# Designing a nanobody against GrpE

The target was GrpE from Spirosoma, a nucleotide exchange factor, and the sequence used may cover only one domain. The site combined a helical surface rich in positive charge with strands bearing hydrophobic side chains.

Target sequence: MRPLVDIANQVHALEKKAEKDKQAGSGYNRPLQRIRQALLELGVSYHSPDGERYSETRTDVEASVAGESTDNLTITQVIKPIVTINGQIVQAGIVIVESV

Starting nanobody (VHH): EVQLVESGGGLVQPGGSLTLSCAASGFTVDDYYMAWYRQAPGKKRELVAGILIDGKTVYMDSVKGRFTISRDNAKNSVYLQMNSLRAEDTAVYYCATIRDDDDYYSYVYRSYMLWGQGTLVTVSS

Predicted starting complex, target first:
């Protein structure tokens, strides 16, 4: 359902901006956590796969490689999260991968 | 109307500099992933630089230290400052962002790249 995916994307975007602004963490973490919990009760979850290993066999993300090496690729940036509704992936994550 | 318009390409000698500009309309550049890609003749389009909504930047290895991506929210624009240009930097450069699929009835929400028209950079003595 598009509105639920749009909400998940915006909550993920707000979380990313709040991580950059350490002061916003004191004012926004609890409302964002409550929104995340409400989404879960509606059957909507999202996952930001920062730091996970990437291989071409993963179907839950679409990756752009930043660099020339394709060995030991790791997800270093997440542009859009993986969104799951009622146990089914409805949006593949959009990520940047780098050799580490 | 969502649109990306590149400018600033041209002919430059090796070691020279150029600044590419990308003017966006229909959305705010600060709220979206913005990127520069390039495509040389006979090659795949490749990521050159990207800037994320939290301000983090990524660069392909061959341009690190020479190229800088930035955005100017007041002008709703993204820039690529290119220094120490080399012959292998010759390509058409594209500004890009990620656009969501507008199909309400799609079971799977798909994202795809929105591209500008491209601007040619030629590095030649």
């Amino acid at each position: 359902m598009r509105p639920l995916v749009d909400i998940a994307n915006q909550v993920h975007a707000l979380e990313k901006k709040a991580e950059k602004d350490k002061q916003a963490g004191s004012g926004y973490n609890r409302p964002l956590q409550r929104i995340r919990q409400a989404l879960l009760e509606l059957g909507v979850s999202y996952h930001s796969p920062d730091g996970e290993r990437y291989s071409e066999t993963r179907t839950d993300v679409e990756a752009s490689v930043a660099g020339e090496s394709t060995d030991n690729l790791t997800i270093t940036q997440v542009i859009k999260p993986i969104v799951t509704i009622n146990g089914q992936i409805v949006q593949a994550g959009i990520v940047i991968v780098e050799s580490v | 109307e969502v649109q990306l318009v590149e400018s600033g390409g041209g002919l430059v000698q090796p070691g020279g500099s150029l600044t590419l500009s990308c003017a966006a309309s229909g959305f705010t550049v600060d709220d979206y992933y913005m990127a520069w890609y390039r495509q040389a003749p006979g090659k795949k389009r490749e990521l050159v630089a990207g800037i994320l909504i939290d301000g983090k930047t990524v660069y392909m290895d061959s341009v690190k230290g020479r190229f800088t991506i930035s955005r100017d929210n007041a002008k709703n624009s993204v820039y690529l400052q290119m220094n120490s240009l080399r012959a292998e930097d010759t390509a058409v450069y594209y500004c890009a962002t990620i656009r969501d699929d507008d199909d309400y009835y799609s079971y799977v929400y798909r994202s795809y790249m929105l591209w500008g028209q491209g601007t040619l950079v030629t590095v030649s003595s």

All structures and binding effects here were model predictions, and experiments might show something different. Each candidate was built on and compared with the best design so far, called the working design. Numbering ran sequentially along each chain, without an antibody scheme, and residues are the binder's unless marked as the target's.

## Candidate 1

The substitutions were I to L at position 53 (CDR2), I to V at 98 and S to T at 111 (both CDR3). I53 had rested on target A13 and I98 on target I79 and I94, while S111 had grazed target E62, K80 and I94.

Our model estimated that the set diminished binding, and it was dropped. V98 and T111 both met target I94, but L53 only brushed the helix, and Y107 and Y109 lost hydrogen bonds to target Q88 and V90. Those losses may have outweighed the gains.

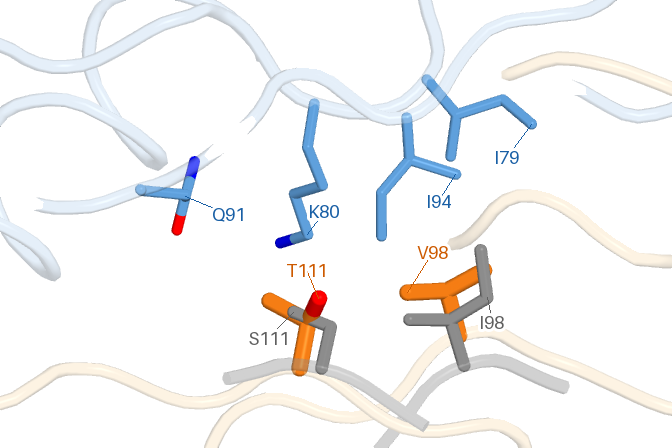
I to V at 98 and S to T at 111, with old side chains gray, new ones orange, and target I79, K80, Q91 and I94 blue. Only one of the repeated predictions is pictured each time, with dashes for its possible hydrogen bonds; the description keeps to bonds found in a majority of the models.

## Candidate 2

CDR3 received I to Y at position 98 and V to Y at 108. I98 had lain against target I79 and I94, while V108 had hardly reached target V90.

The variant was expected to bind more strongly and became the working design. Y98 kept the same partners, while Y108 spread across target I89 through A92 and hydrogen-bonded to the latter's backbone. Its larger ring and hydroxyl plausibly helped, although neither substitution was tested alone.

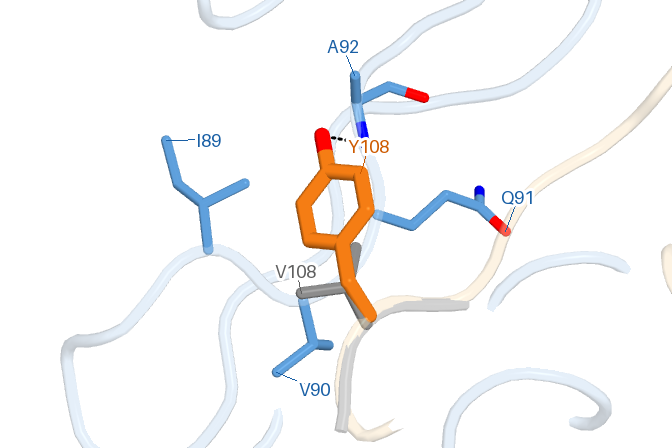
V to Y at 108, beside target I89, V90, Q91 and A92.

## Candidate 3

This candidate combined D to N at position 54 (CDR2) with D to S at 100 and S to R at 111 (CDR3). D54 had contacted target K20, D100 had formed a salt bridge with target K80 despite lying near target D6, and S111 had skimmed target K80 and I94.

With these in place, the modelled binder fell far short of the working design, and they were discarded. No reliable bound structure emerged. Removing acids and adding arginine near target lysines may have spoiled the charge match.

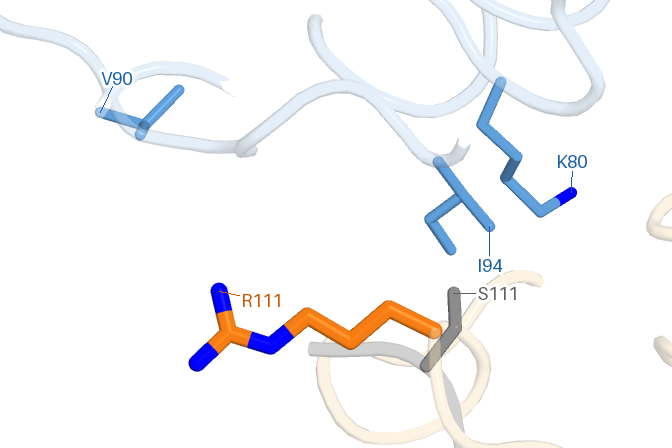
S to R at 111, with target K80, V90 and I94.

## Candidate 4

L to N at position 52 replaced a CDR2 leucine that had leaned on target Q77.

The substitution was predicted to improve binding and was kept. N52 hydrogen-bonded to target Q77 and the backbone of target V78, while neighboring D54 gained a salt bridge with target K16. An amide probably suited these polar groups better than leucine, whose side chain cannot form hydrogen bonds.

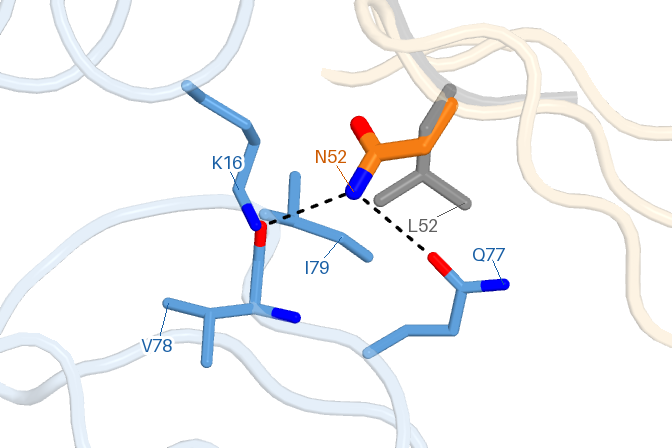
L to N at 52, among target K16, Q77, V78 and I79.

## Candidate 5

Y to Q at position 33 (CDR1) accompanied I to L at 53. Y33 had covered target I79 and I96, and I53 had fitted against target A13, K16 and K17.

When both were introduced, the computed verdict was severe impairment, so neither was kept. The binder could not be placed with confidence. Losing an aromatic ring over hydrophobic residues was a plausible cause, though leucine's different branching may also have mattered.

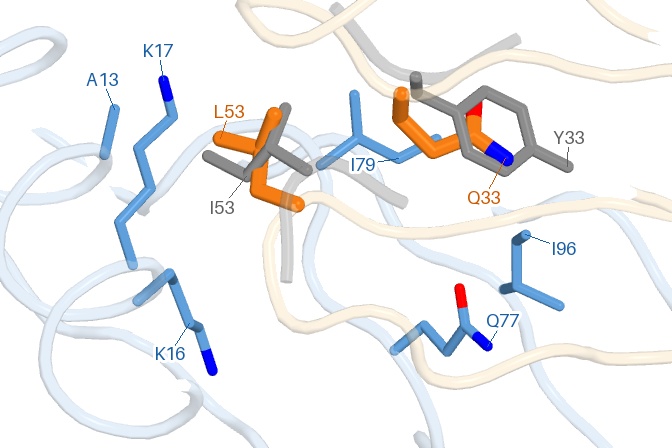
I to L at 53 and Y to Q at 33, with target A13, K16, K17, I79 and I96.

## Candidate 6

D to L at position 54 replaced an aspartate that had lain against target K16 and K20, forming a salt bridge with the former.

Our model estimated that binding diminished, so D54 stayed. Leucine contacted target K16, K17 and K20 but could not pair charges with them. D30 also lost its salt bridge to target K17, and N52 its bond to target V78. Hydrophobic contact seemed a poor replacement for an acid here.

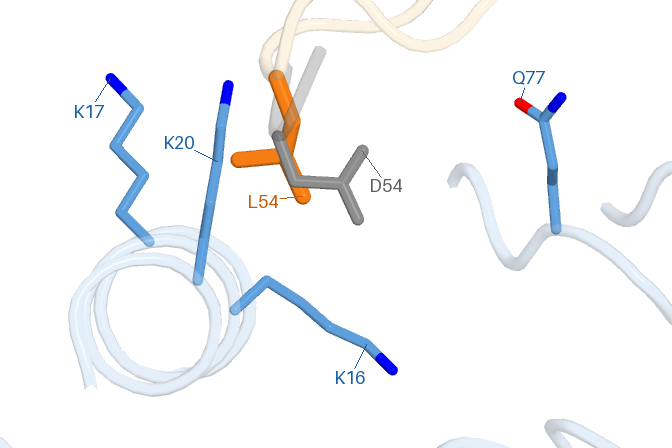
D to L at 54, near target K16, K17, K20 and Q77.

## Candidate 7

The substitutions were N to T at position 52 and V to I at 58 (CDR2), plus Y to H at 109 (CDR3). N52 had bonded to target Q77 and V78, V58 had touched target I96 and E98, and Y109 had spanned target M1, R2, V5, V90 and Q91.

The variant was expected to bind more weakly and was set aside. T52 and I58 touched target Q77 without hydrogen bonds. H109 bonded to target V90 and Q91 but lost tyrosine's bond to the target R2 backbone. The new bonds perhaps failed to repay those lost.

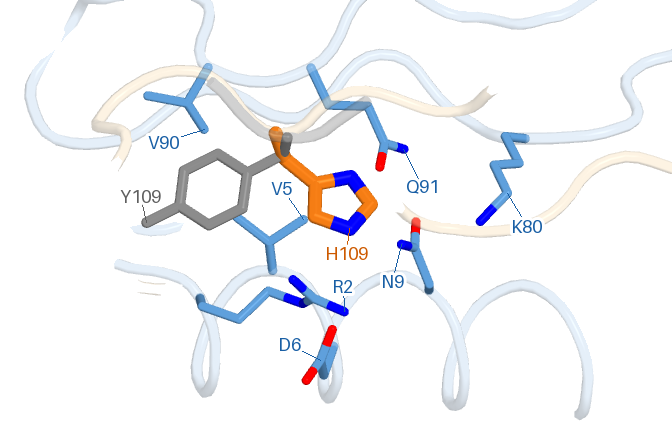
Y to H at 109, with target R2, V5, V90 and Q91.

## Candidate 8

G to T at position 55 (CDR2) came with D to T at 103 (CDR3). The old residues had only brushed target K20 and R2, respectively.

With both in place, the modelled binder appeared to match the working design, which was retained. T55 still grazed target K20, and T103 made no lasting contact, suggesting that both positions were peripheral.

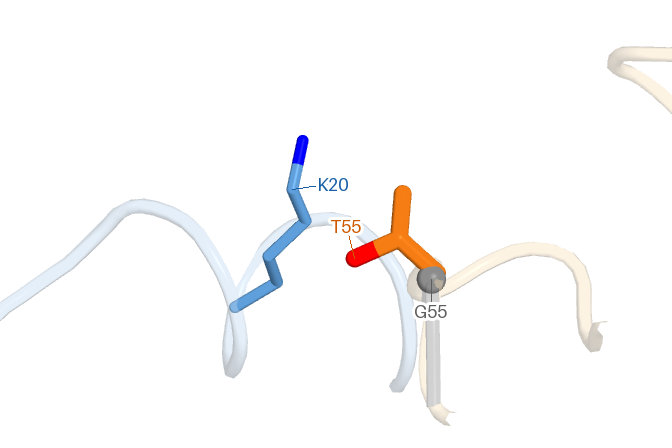
G to T at 55, beside target K20.

## Candidate 9

D to P at position 101 altered a CDR3 residue whose backbone had hydrogen-bonded to target R2.

The substitution had essentially no predicted effect and was not adopted. Proline preserved the bond, so the acidic side chain was probably dispensable. A new salt bridge between R110 and target E62 brought no evident net benefit.

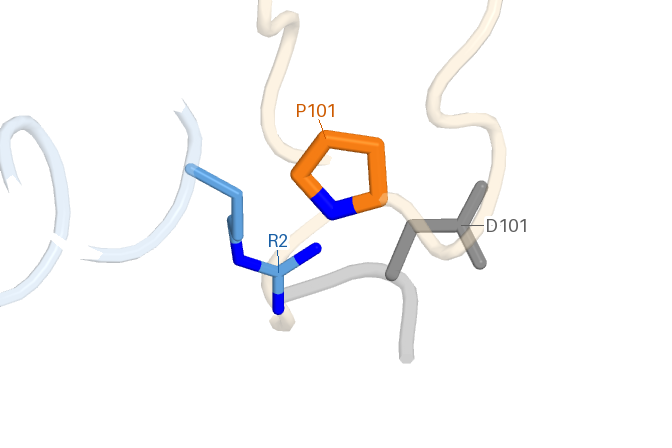
D to P at 101, beside target R2.

## Candidate 10

D to E at position 30 (CDR1) was paired with D to E at 54. D30 had held target K17 through a salt bridge and a backbone hydrogen bond, and D54 had paired with target K16.

When the pair was introduced, the computed verdict was impairment, and both aspartates stayed. E30 had no stable partner, while E54 lost the salt bridge and approached negatively charged target E19. Since charge was preserved, side-chain length probably mattered at one or both positions.

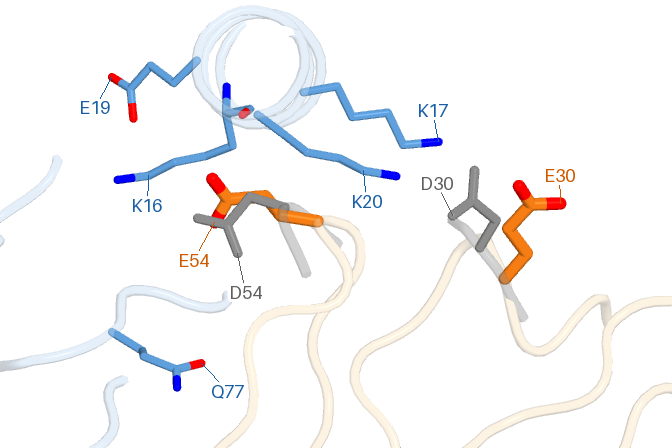
D to E at 30 and 54, with target K16, K17, E19 and K20.

## Candidate 11

D to E at position 102 lengthened a CDR3 side chain that had scarcely touched target R2.

Our model estimated that binding was about unchanged, and D102 remained. E102 made no persistent contact, so there was apparently little to lose here.

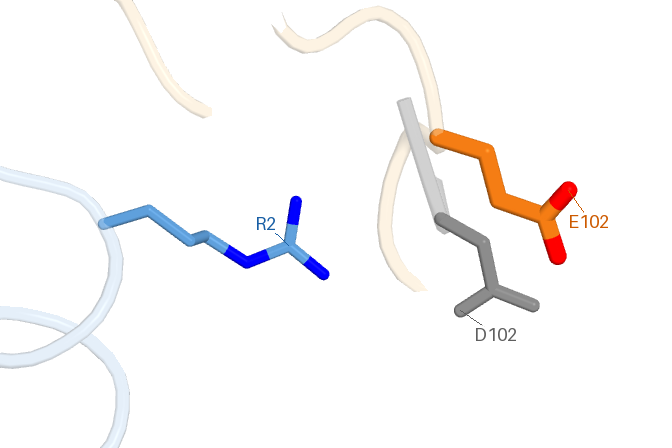
D to E at 102, with target R2.

## Candidate 12

CDR3 received Y to D at position 104, R to Q at 110 and S to P at 111. Y104 had rested on target R2, R110 had lacked a steady partner, and S111 had grazed target K80 and I94.

The variant was expected to bind more strongly, and all three were carried forward. D104 formed a salt bridge with target R2. Q110 contacted target E62 and hydrogen-bonded to the target A92 backbone, while P111 settled against target K80 and Q91. Charge pairing, the added bond and a stiffer loop could each have contributed.

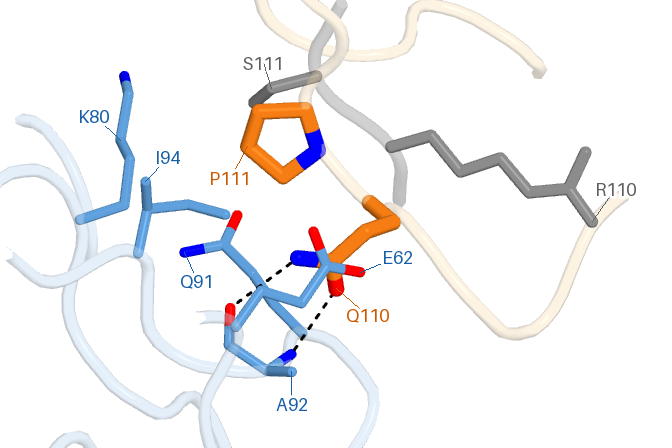
R to Q at 110 and S to P at 111, with target E62, K80, Q91 and A92.

## Candidate 13

I to E at position 53 accompanied V to S at 58. I53 had sat against target A13, K16 and K17, and V58 against target I96 and E98.

With these in place, the modelled binder greatly underperformed the working design, and both were dropped. E53 found no steady contact despite the nearby lysines, S58 merely skimmed target Q77, and D30 and D31 lost their salt bridges. The hydrophobic pair had probably helped seat the surrounding polar contacts.

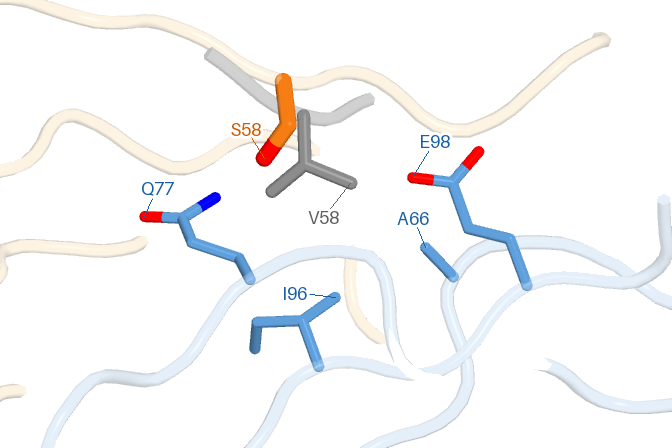
V to S at 58, with target A66, Q77, I96 and E98.

## Candidate 14

The substitutions were Y to F at position 98 and D to W at 104. Y98 had covered target I79 and I94, and D104 had paired with target R2.

Together they were predicted to weaken binding sharply and were rejected. Both new rings kept the old partners, but W104 could not form a salt bridge. The lost charge, tryptophan's bulk or the missing Y98 hydroxyl may have contributed, though the contacts did not fully explain so large a drop.

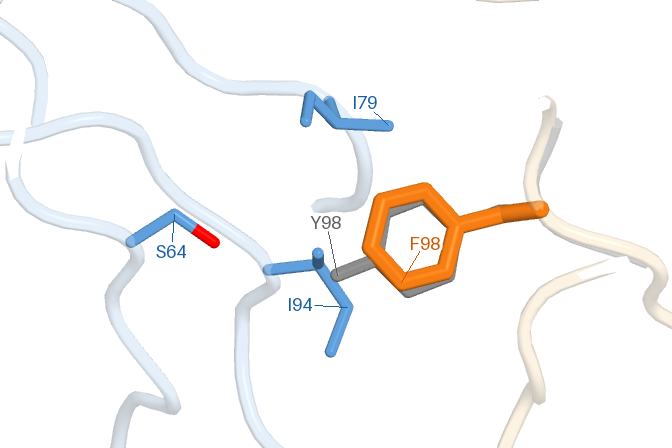
Y to F at 98, near target S64, I79 and I94.

## Candidate 15

D to G at position 54 removed a side chain that had lain along target K16 and K20.

When glycine was introduced, the computed verdict was severe impairment, so D54 was retained. G54 hardly reached target K20, and N52 lost its bond to target V78. Lost contact and charge, perhaps with a looser CDR2, were likely reasons.

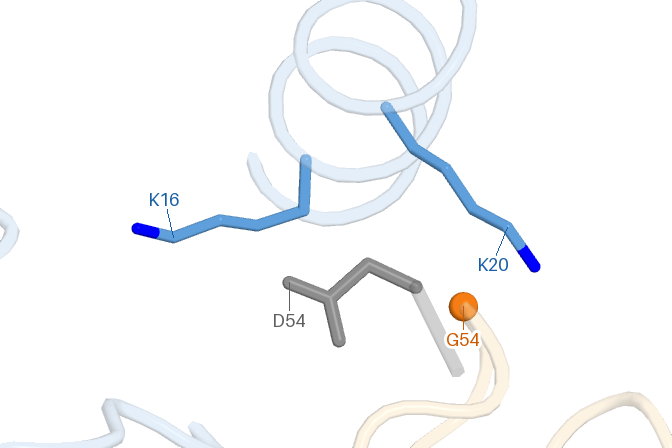
D to G at 54, beside target K16 and K20.

## Candidate 16

Q to P at position 110 replaced the glutamine that had touched target E62 and bonded to the target A92 backbone.

Our model estimated that this diminished binding, and Q110 stayed. P110 made no lasting contact, and D104 lost its salt bridge with target R2. Proline lacked glutamine's reach and amide, and may also have reshaped the loop.

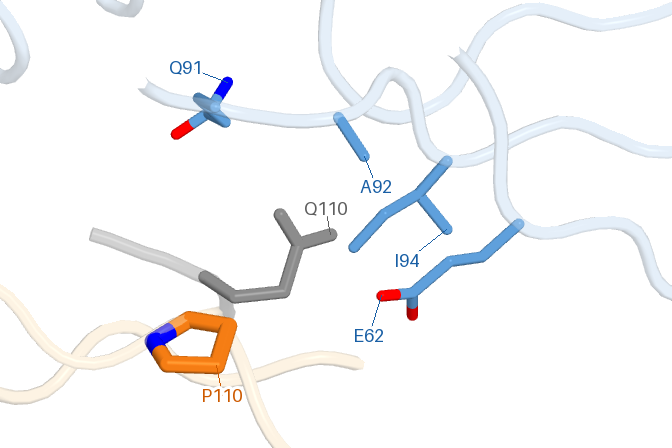
Q to P at 110, with target E62, Q91, A92 and I94.

## Candidate 17

CDR2 received N to R at position 52, I to Y at 53 and D to F at 54. N52 had bonded to target Q77 and V78, while I53 and D54 had together covered target A13, K16, K17 and K20.

The variant was expected to bind far more weakly and was discarded. No dependable complex was obtained. Three bulkier residues may have crowded the site, with their more positive charge repelling the target's lysines.

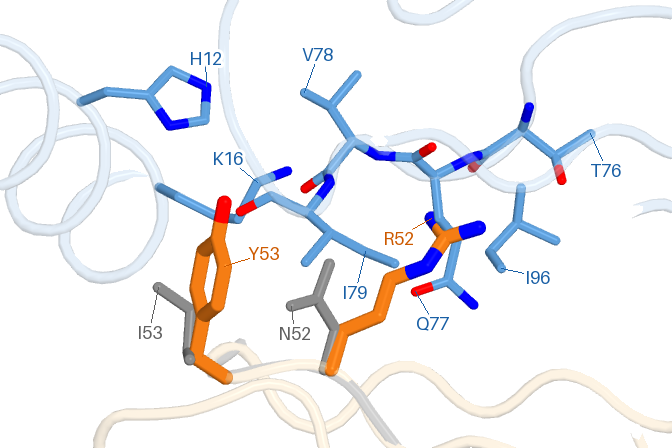
N to R at 52 and I to Y at 53, overlaid on the earlier design's pose near target K16, Q77 and V78.

## Candidate 18

T to Q at position 57 changed a CDR2 residue whose backbone had hydrogen-bonded to target Q77.

With glutamine in place, the modelled binder appeared level with the working design, so T57 remained. The bond persisted, presumably because it did not depend on the side chain.

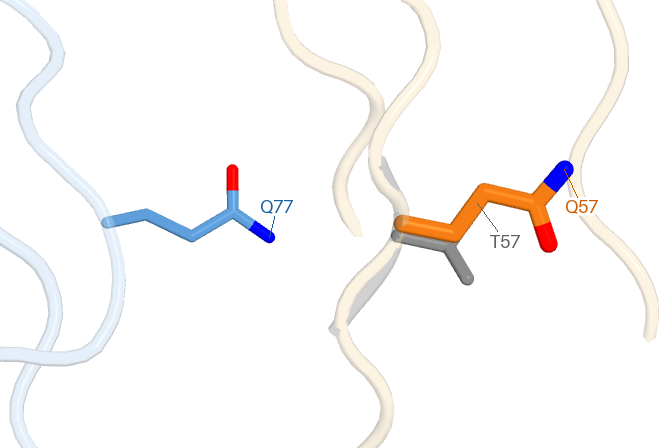
T to Q at 57, beside target Q77.

## Candidate 19

This candidate combined D to E at position 31 (CDR1), D to Y at 101 and Q to M at 110. D31 had formed a salt bridge with target K17, D101 had grazed target R2, and Q110 had bonded to target A92.

The set was predicted to weaken binding and was not kept. Y101 gained hydrogen bonds to target D6 and N9, but neither E31 nor D30 paired with target K17, and M110 touched target E62 and A92 without a hydrogen bond. These losses probably outweighed tyrosine's gains.

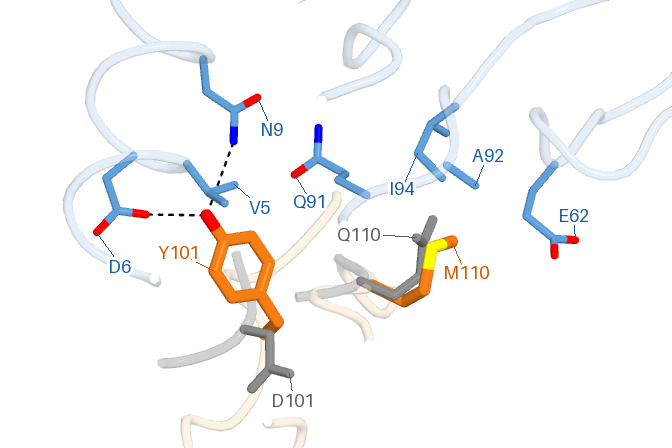
Q to M at 110 and D to Y at 101, with target D6, N9, E62 and A92.

## The best design and what the predictions favored

Candidate 12 was the best overall, with a confidently modelled interface and far stronger predicted binding than the start. It carried the substitutions from candidates 2, 4 and 12, giving N52, Y98, D104, Y108, Q110 and P111.

Final sequence: EVQLVESGGGLVQPGGSLTLSCAASGFTVDDYYMAWYRQAPGKKRELVAGINIDGKTVYMDSVKGRFTISRDNAKNSVYLQMNSLRAEDTAVYYCATYRDDDDDYSYYYQPYMLWGQGTLVTVSS

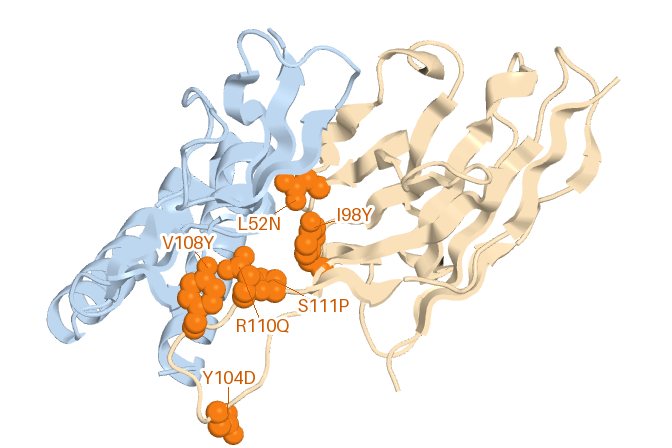
The final complex, with the target pale blue, the binder pale orange and side chains differing from the start as orange spheres.

The predictions favored short acids facing the target's positive charges: D30 and D31 at target K17, D54 by target K16 and K20, D100 at target K80, and D104 at target R2. They also favored amides that reached the target's backbone, N52 at target V78 and Q110 at target A92.

Hydrophobic and aromatic residues supplied the packing: Y33 and Y98 around target I79, I53 on target A13, V58 on target I96, Y108 and Y109 around target V90, and P111 by target K80. Single substitutions supported the preferences at 52, 54 and 110, while the others rested on contacts and combined changes.

Positions 55, 57 and 101 to 103 tolerated some change. The predictions argued against lengthening or removing the lysine-facing acids, replacing the amides, making the hydrophobic contacts polar, or filling CDR2 with bulky or positive side chains.